Engineer: Which surface does this nanobody cover on its target, the restriction-modification system control element Bcll from Pseudomonadota?

The target sequence: MKEAQSTESIPEIRLRFAQNLRTLRRLKNISQEELAFSAGISRVYLSDVERGNRAVTIDVMGKLAVGLDVDLVVLLDKNPLQHLA

The starting nanobody, numbered sequentially rather than by an antibody scheme: EVQLVESGGGLVQPGGSLRLSCAASGFFIIIFGMSWVRQAPGKGLEWVSYITPFNGDTNYADSVKGRFTISRDNSKNTLYLQMNSLRAEDTASYYCARVKGYRPLYDVWGQGTLVTVSS

Predicted structure:
Amino acid sequence: MKEAQSTESIPEIRLRFAQNLRTLRRLKNISQEELAFSAGISRVYLSDVERGNRAVTIDVMGKLAVGLDVDLVVLLDKNPLQHLA
Amino acid sequence: EVQLVESGGGLVQPGGSLRLSCAASGFFIIIFGMSWVRQAPGKGLEWVSYITPFNGDTNYADSVKGRFTISRDNSKNTLYLQMNSLRAEDTASYYCARVKGYRPLYDVWGQGTLVTVSS
């Protein structure tokens, strides 16, 4: 059986973005539907992004950052919430 | 649970100063964008100032630039508005508001504090 994609090769930066995106969205009590609408994407697409299953463009990352009212650098930070403790 | 409470309003003469405070509870203020919005008697809402989440970049309405300063103290979970060189047209109820996602979508409002600028 041939794989179209590697199942274990989610790039670290994609996983970081996905995890930060989901964490901040939930902390702000924003639904996937709300965020997807503001970013001009479908909720299903956003769900894939939050699981690390989509390679998104920088433009999509920017729209998601705008939808969360954060600078994109926050979504790429290794520890965006470190100073809350 | 989630709450914003403004204070510091009052009567002040033209040219005077006031500092408004907005104490937040139930959430960390640094995570959200925060605005001051005012409503003059009998008028609609007017946006005054905004501070970004995390890095704290600020922005102001033209009518208050150079006179008002928004700031926050994350250790006290409190937003401030320093108002200098006050004018009669600054008379309004002042509200702090939390930006849910993108501006100007607000999901939490304080009850307001009245500022009256009068001789």
């Amino acid at each position: 059986m041939k794989e179209a994609q590697s199942t274990e090769s989610i790039p670290e930066i994609r996983l970081r973005f996905a995890q930060n995106l989901r964490t901040l969205r939930r902390l702000k009590n924003i639904s996937q539907e709300e965020l997807a609408f503001s970013a001009g994407i479908s909720r299903v697409y956003l769900s894939d992004v939050e699981r690390g299953n989509r390679a998104v463009t920088i433009d999509v990352m920017g729209k998601l950052a705008v939808g969360l009212d954060v600078d994109l650098v926050v979504l790429l930070d290794k520890n965006p919430l470190q100073h809350l403790a | 649970e989630v709450q914003l409470v403004e204070s510091g309003g009052g009567l002040v003469q033209p040219g005077g100063s006031l500092r408004l405070s907005c104490a937040a509870s139930g959430f960390f203020i640094i995570i959200f964008g925060m605005s001051w919005v005012r409503q003059a008697p009998g008028k609609g809402l007017e946006w005054v100032s905004y501070i970004t989440p995390f890095n704290g970049d600020t922005n102001y309405a033209d009518s208050v630039k150079g006179r008002f300063t928004i700031s926050r103290d994350n250790s006290k979970n409190t937003l401030y508005l320093q108002m200098n060189s006050l004018r009669a047209e600054d008379t309004a109820s002042y509200y702090c508001a939390r930006v849910k996602g993108y501006r100007p979508l607000y999901d939490v409002w304080g009850q307001g504090t009245l500022v009256t600028v009068s001789s």

Analyst: It covers a hydrophobic patch of target Leu24, Val70, Val74, Leu81 and Leu84, along with Lys28, the acidic Glu34 and Asp69, and nearby Ser38 and Val66. All structures and outcomes here are computed, and none comes from a binding measurement.

Engineer: What does F54L+V99G+R103Y+Y106F do?

Analyst: By the model, this mutant is far less likely to bind. In the starting binder, CDR2's Phe54 rests against target Leu24, Val70, Val74 and Leu81, and CDR3's Val99 meets Asp69. The other two positions make no steady contact. Shrinking the first two may remove support, but the mutant has no reliable placement to inspect.

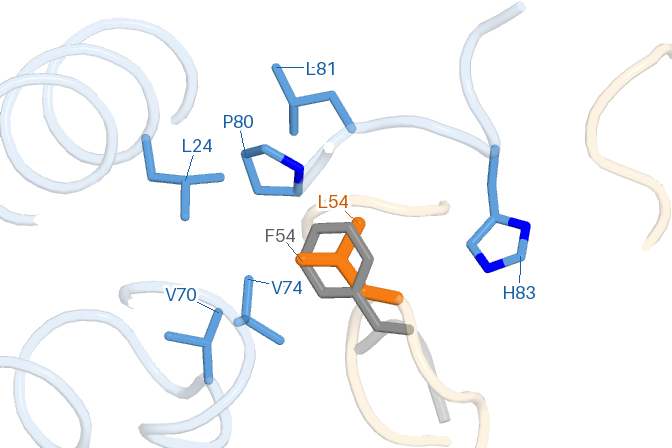
F54L by target Leu24, Val70, Val74 and Leu81, with the old side chain gray, the new orange and target residues blue. Throughout, dashed lines are the polar contacts of just the one model drawn; the discussion ignores those that don't recur across predictions.

Engineer: And G33R+P104S?

Analyst: The model rates it more likely to bind, so it becomes the best design so far. Gly33 in CDR1 only grazed target Asp69, whereas arginine lies against it and forms a salt bridge. Binder Tyr102 also gains target Gly67, though a few contacts go, including binder Tyr50's hydrogen bond to Asp69. Position 104 makes no steady contact either way, so the charge pair is the likelier cause.

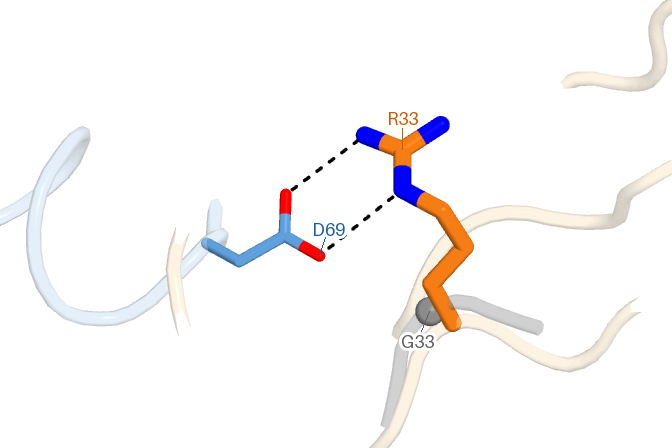
G33R beside target Asp69.

Engineer: What about F28Q+I31T, both in CDR1?

Analyst: Binding becomes far less likely in the model, which cannot place the mutant confidently. Binder Phe28 was touching target Leu84, and Ile31 lay against Leu27 while its backbone hydrogen-bonded to Lys28. Polar replacements probably suit those leucines poorly.

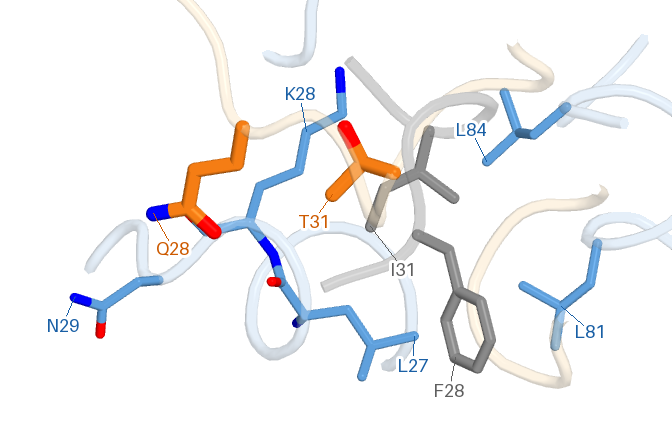
I31T and F28Q near target Leu27, Lys28 and Leu84.

Engineer: How does F54V+N55R fare in CDR2?

Analyst: It is far less likely to bind, by the model. Valine keeps only target Val74 among Phe54's partners. Arg55 turns Asn55's hydrogen bond with target Asp71 into a salt bridge, and binder Lys100 gains one with Glu34, but these apparently cannot repay the lost hydrophobic contact.

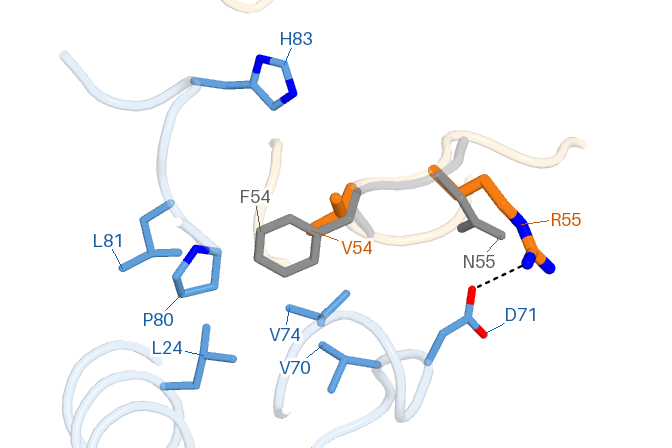
F54V and N55R near target Leu24, Val70, Asp71 and Val74.

Engineer: Suppose we take R33S+P53Y?

Analyst: The predicted chance of binding falls sharply, and no dependable pose emerges. Serine cannot keep Arg33's salt bridge to target Asp69, and tyrosine may crowd the spot where CDR2's Pro53 meets target Val70.

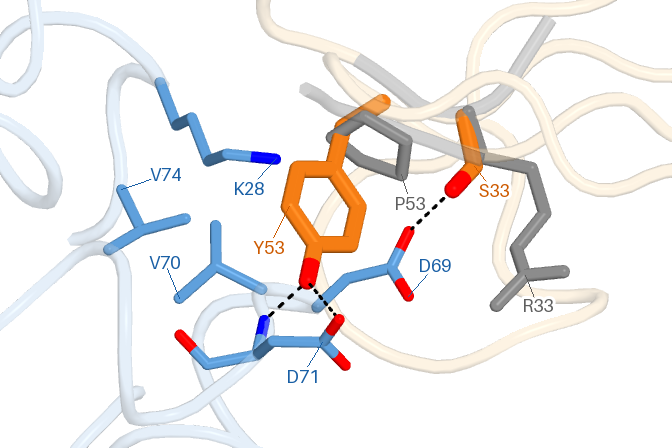
P53Y and R33S near target Asp69 and Val70.

Engineer: Where does F28P+Y102G land?

Analyst: It is more likely to bind, by the model, and is now the best design so far. Proline keeps Phe28's contact with target Leu84. In CDR3, Tyr102 lay against target Ser38, Val66 and Gly67, while glycine makes a backbone-to-backbone hydrogen bond with Gly67. Binder Lys100 gains a salt bridge to Glu34 too. Glycine may let the loop settle closer, though neither edit is isolated.

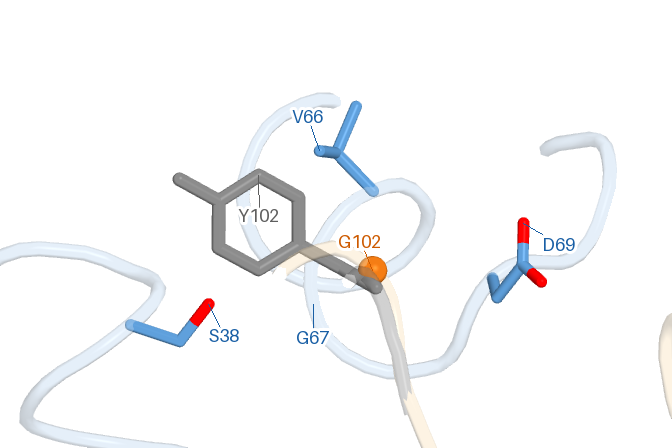
Y102G by target Ser38, Val66 and Gly67.

Engineer: What happens with I31L+F32L+F54T+G102L?

Analyst: The model finds binding far less likely and settles on no trustworthy pose. These edits disturb binder Ile31 at target Leu27, Phe32 at Lys28, Phe54 on the hydrophobic patch and Gly102 at Gly67, so the blame cannot be divided.

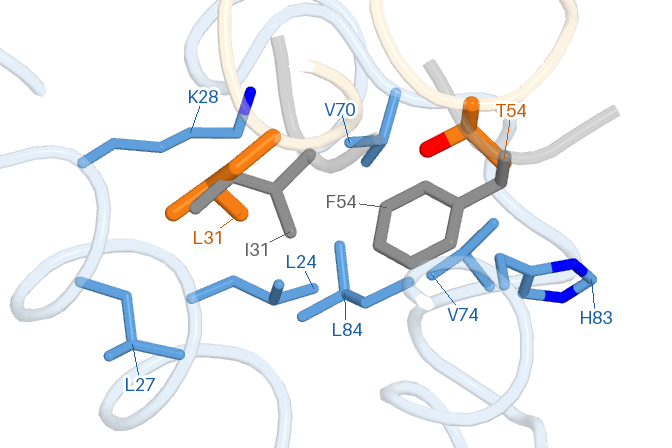
F54T and I31L near target Leu24, Leu27, Val70 and Val74.

Engineer: And G101K+G102K in CDR3?

Analyst: That mutant is far less likely to bind, according to the model. Gly101 only brushed the target. Lys101 forms a salt bridge with target Glu34, but binder Lys100 loses its own, so the bridge merely changes hands. Meanwhile, Lys102 gives up the backbone bond to target Gly67.

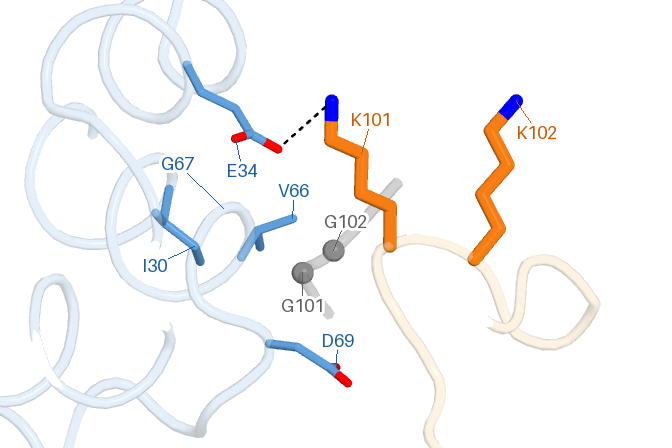
G101K and G102K near target Glu34 and Gly67.

Engineer: How about I30V+R33G?

Analyst: Predicted binding becomes far less likely, and the nanobody sits differently. Binder Ile30's faint contact with target His83 and Leu84 disappears with valine. Gly33 loses the Asp69 salt bridge and just skims target Leu27, suggesting that the bridge helps hold the orientation.

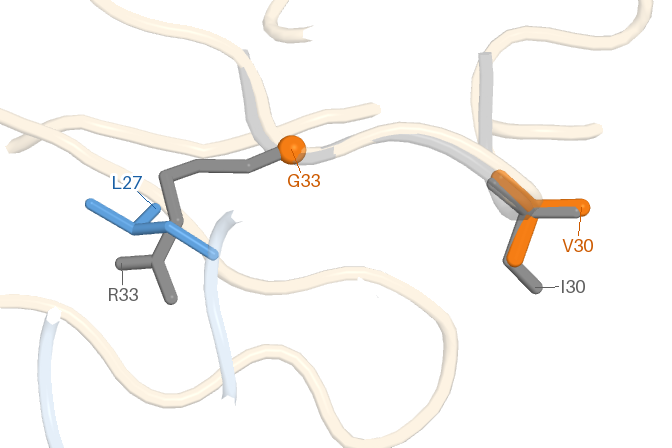
R33G and I30V with target Leu27, the old binder laid onto the new pose.

Engineer: What comes of F54L+V99R+G102Y+Y106F?

Analyst: By the model, it is much less likely to bind. Leu54 keeps target Val74 and Leu81 but misses Leu24 and Val70, so it seems an incomplete substitute for the ring. Tyr102 trades the Gly67 bond for contact with target Val66. Neither Arg99 nor Phe106 steadily touches the target.

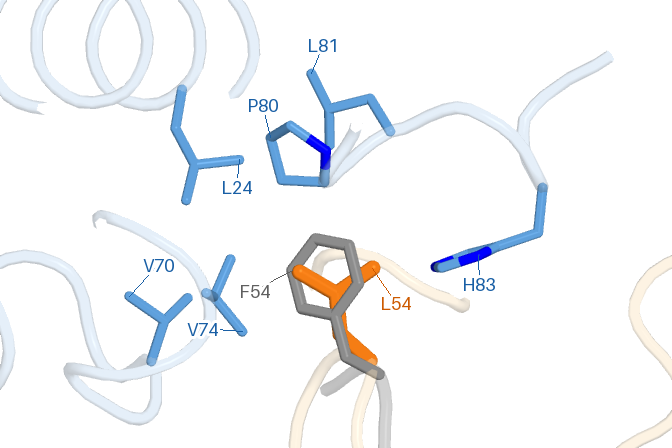
F54L by target Leu24, Val70, Val74 and Leu81.

Engineer: And R33G+G102Y?

Analyst: The model puts its chance of binding far lower. Gly33 hardly reaches target Asp69, and Tyr102 again meets Val66 instead of bonding to Gly67. Two polar links vanish together, which plausibly explains the drop.

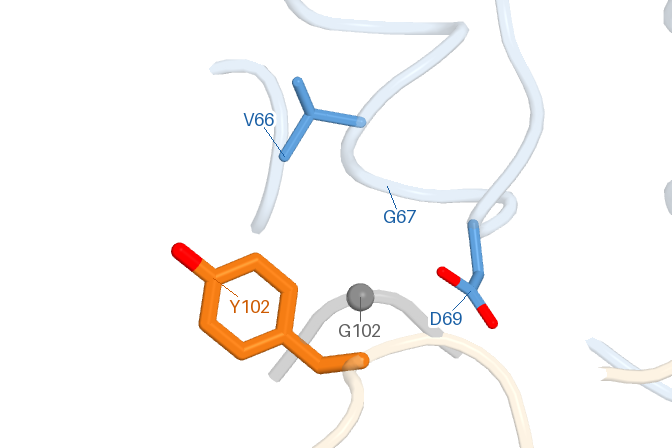
G102Y near target Val66 and Gly67.

Engineer: What does R33K+K100W give?

Analyst: A mutant far less likely to bind, by the model, with an uncertain pose. Binder Lys100 hydrogen-bonded to the backbone of target Asn29, lay along target Ile30 and paired with Glu34, and tryptophan cannot supply that charge. Lys33 stays positive, so this doesn't show whether arginine itself is required.

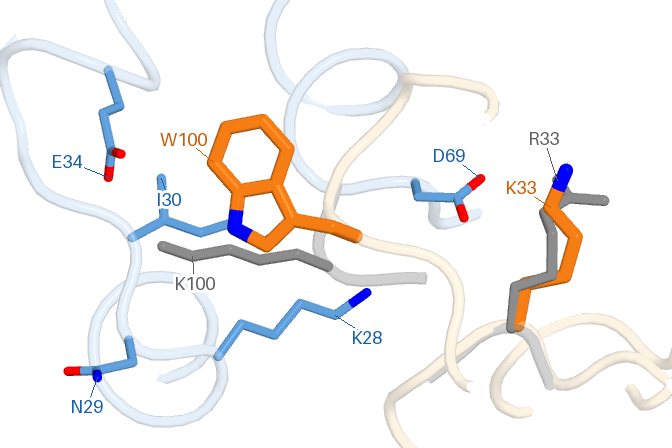
K100W and R33K near target Asn29, Ile30, Glu34 and Asp69.

Engineer: Next, I31Q+F32Y+F54W+N55R?

Analyst: Binding is predicted to be far less likely, with no reliable placement. Gln31 brings a polar group toward target Leu27, Tyr32 adds a hydroxyl near Lys28, and Trp54 may be too bulky for its patch. Asn55 had only a marginal contact with target Asp71 to lose.

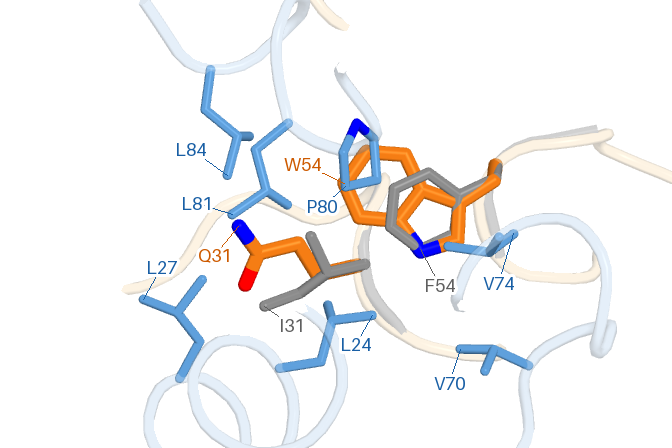
F54W and I31Q near target Leu24, Leu27 and Val74, the mutant laid onto the earlier design's pose.

Engineer: What about V99S+K100N+G101E+S104V, all in CDR3?

Analyst: This is far less likely to bind, by the model, and its pose is unresolved. Positions 99 and 104 had little or no contact. Asn100 drops the charge that paired with target Glu34, and Glu101 adds an acid near Asp69, so charge mismatch is a reasonable guess.

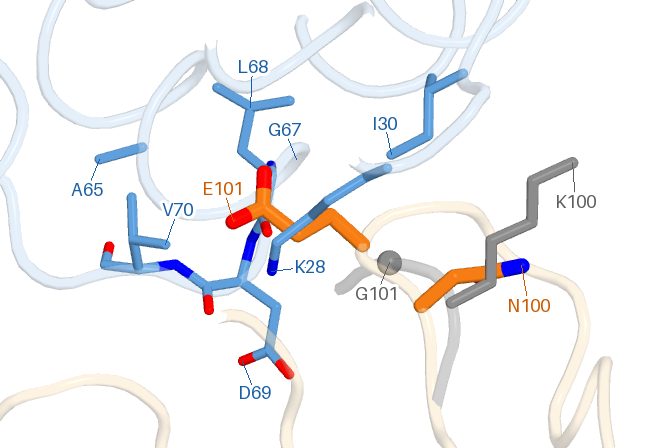
K100N and G101E near target Ile30 and Asp69, the mutant laid onto the earlier design's pose.

Engineer: How does I30L+V99K+R103H+L105T compare?

Analyst: The model makes it more likely to bind, and it takes over as the best design so far. Binder Leu30 sits against target His83 and Leu84, which isoleucine only grazed. Arg103 had no steady partner, but histidine hydrogen-bonds to target Ser38 and contacts both it and Val66. Lys99, like valine, scarcely meets Asp69, and position 105 stays clear. The gain probably comes from positions 30 and 103, though neither is isolated.

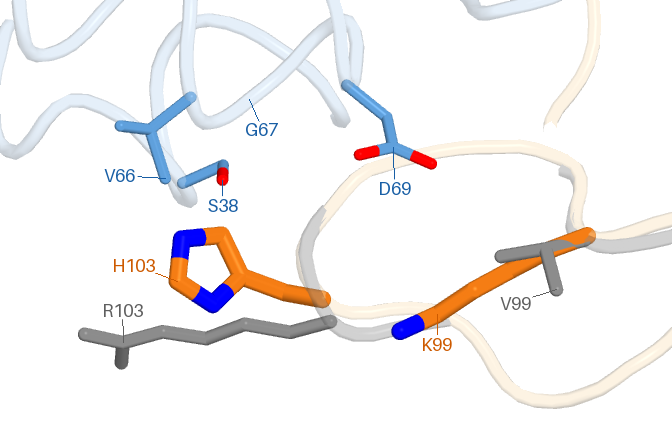
R103H and V99K near target Ser38, Val66 and Asp69.

Engineer: And F32N+R33I?

Analyst: Its modelled chance of binding drops steeply. Asn32 retains little of the ring's contact with target Lys28, and Ile33 touches Asp69 without pairing charges. Binder Lys99 picks up that salt bridge, but Lys100 loses target Asn29 and Ile30, and His103 loses its Ser38 hydrogen bond.

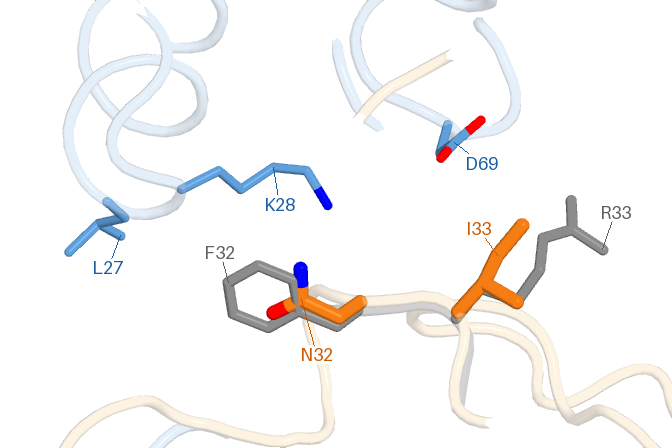
R33I and F32N near target Lys28 and Asp69.

Engineer: What does F54Y+G101S do?

Analyst: It leaves the nanobody far less likely to bind, by the model, and without a convincing pose. Tyrosine may push a hydroxyl into Phe54's hydrophobic patch, or serine may crowd the place where Gly101 skims target Ile30 and Gly67 through Asp69.

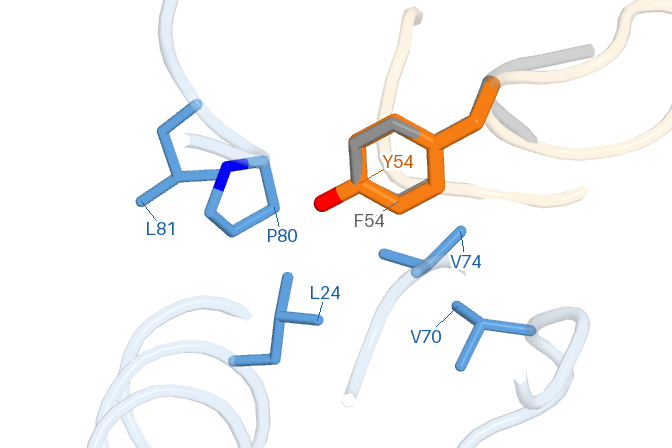
F54Y by target Leu24, Val70, Val74 and Leu81, the mutant laid onto the earlier design's pose.

Engineer: Which design is best overall?

Analyst: The one carrying F28P+I30L+G33R+V99K+Y102G+R103H+P104S+L105T. By the model, it is far more likely to bind than the start, and its interface is predicted with confidence.

Its sequence: EVQLVESGGGLVQPGGSLRLSCAASGFPILIFRMSWVRQAPGKGLEWVSYITPFNGDTNYADSVKGRFTISRDNSKNTLYLQMNSLRAEDTASYYCARKKGGHSTYDVWGQGTLVTVSS

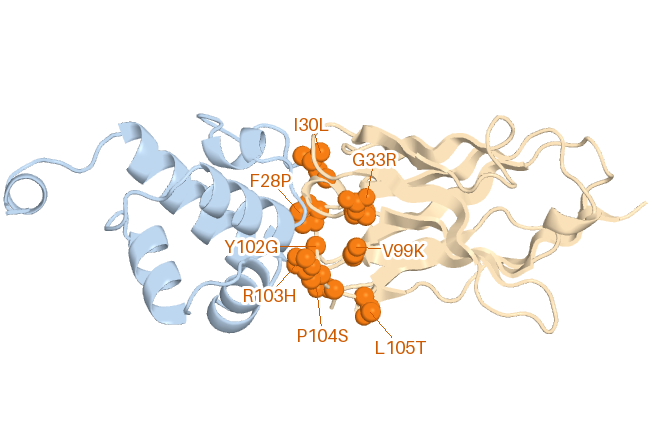
The final complex, with the target pale blue, the binder pale orange and side chains that differ from the start as orange spheres.

Engineer: So what does this target want from a binder?

Analyst: The predictions favor Phe54 on the target's Leu24, Val70, Val74 and Leu81 patch, with Pro53 beside it. In CDR1, they favor nonpolar Pro28, Leu30 and Ile31 against the target's leucines, and Phe32 against Lys28. Positive Arg33 and Lys100 answer target Asp69 and Glu34, Gly102 offers its backbone to Gly67, and His103 hydrogen-bonds to Ser38.

They disfavor making Phe54 smaller, larger or more polar, putting polar groups at binder positions 31 and 32, removing either of those positive charges, and adding side chains at 101 and 102. Because every mutant combines edits, these single-position preferences remain inferences.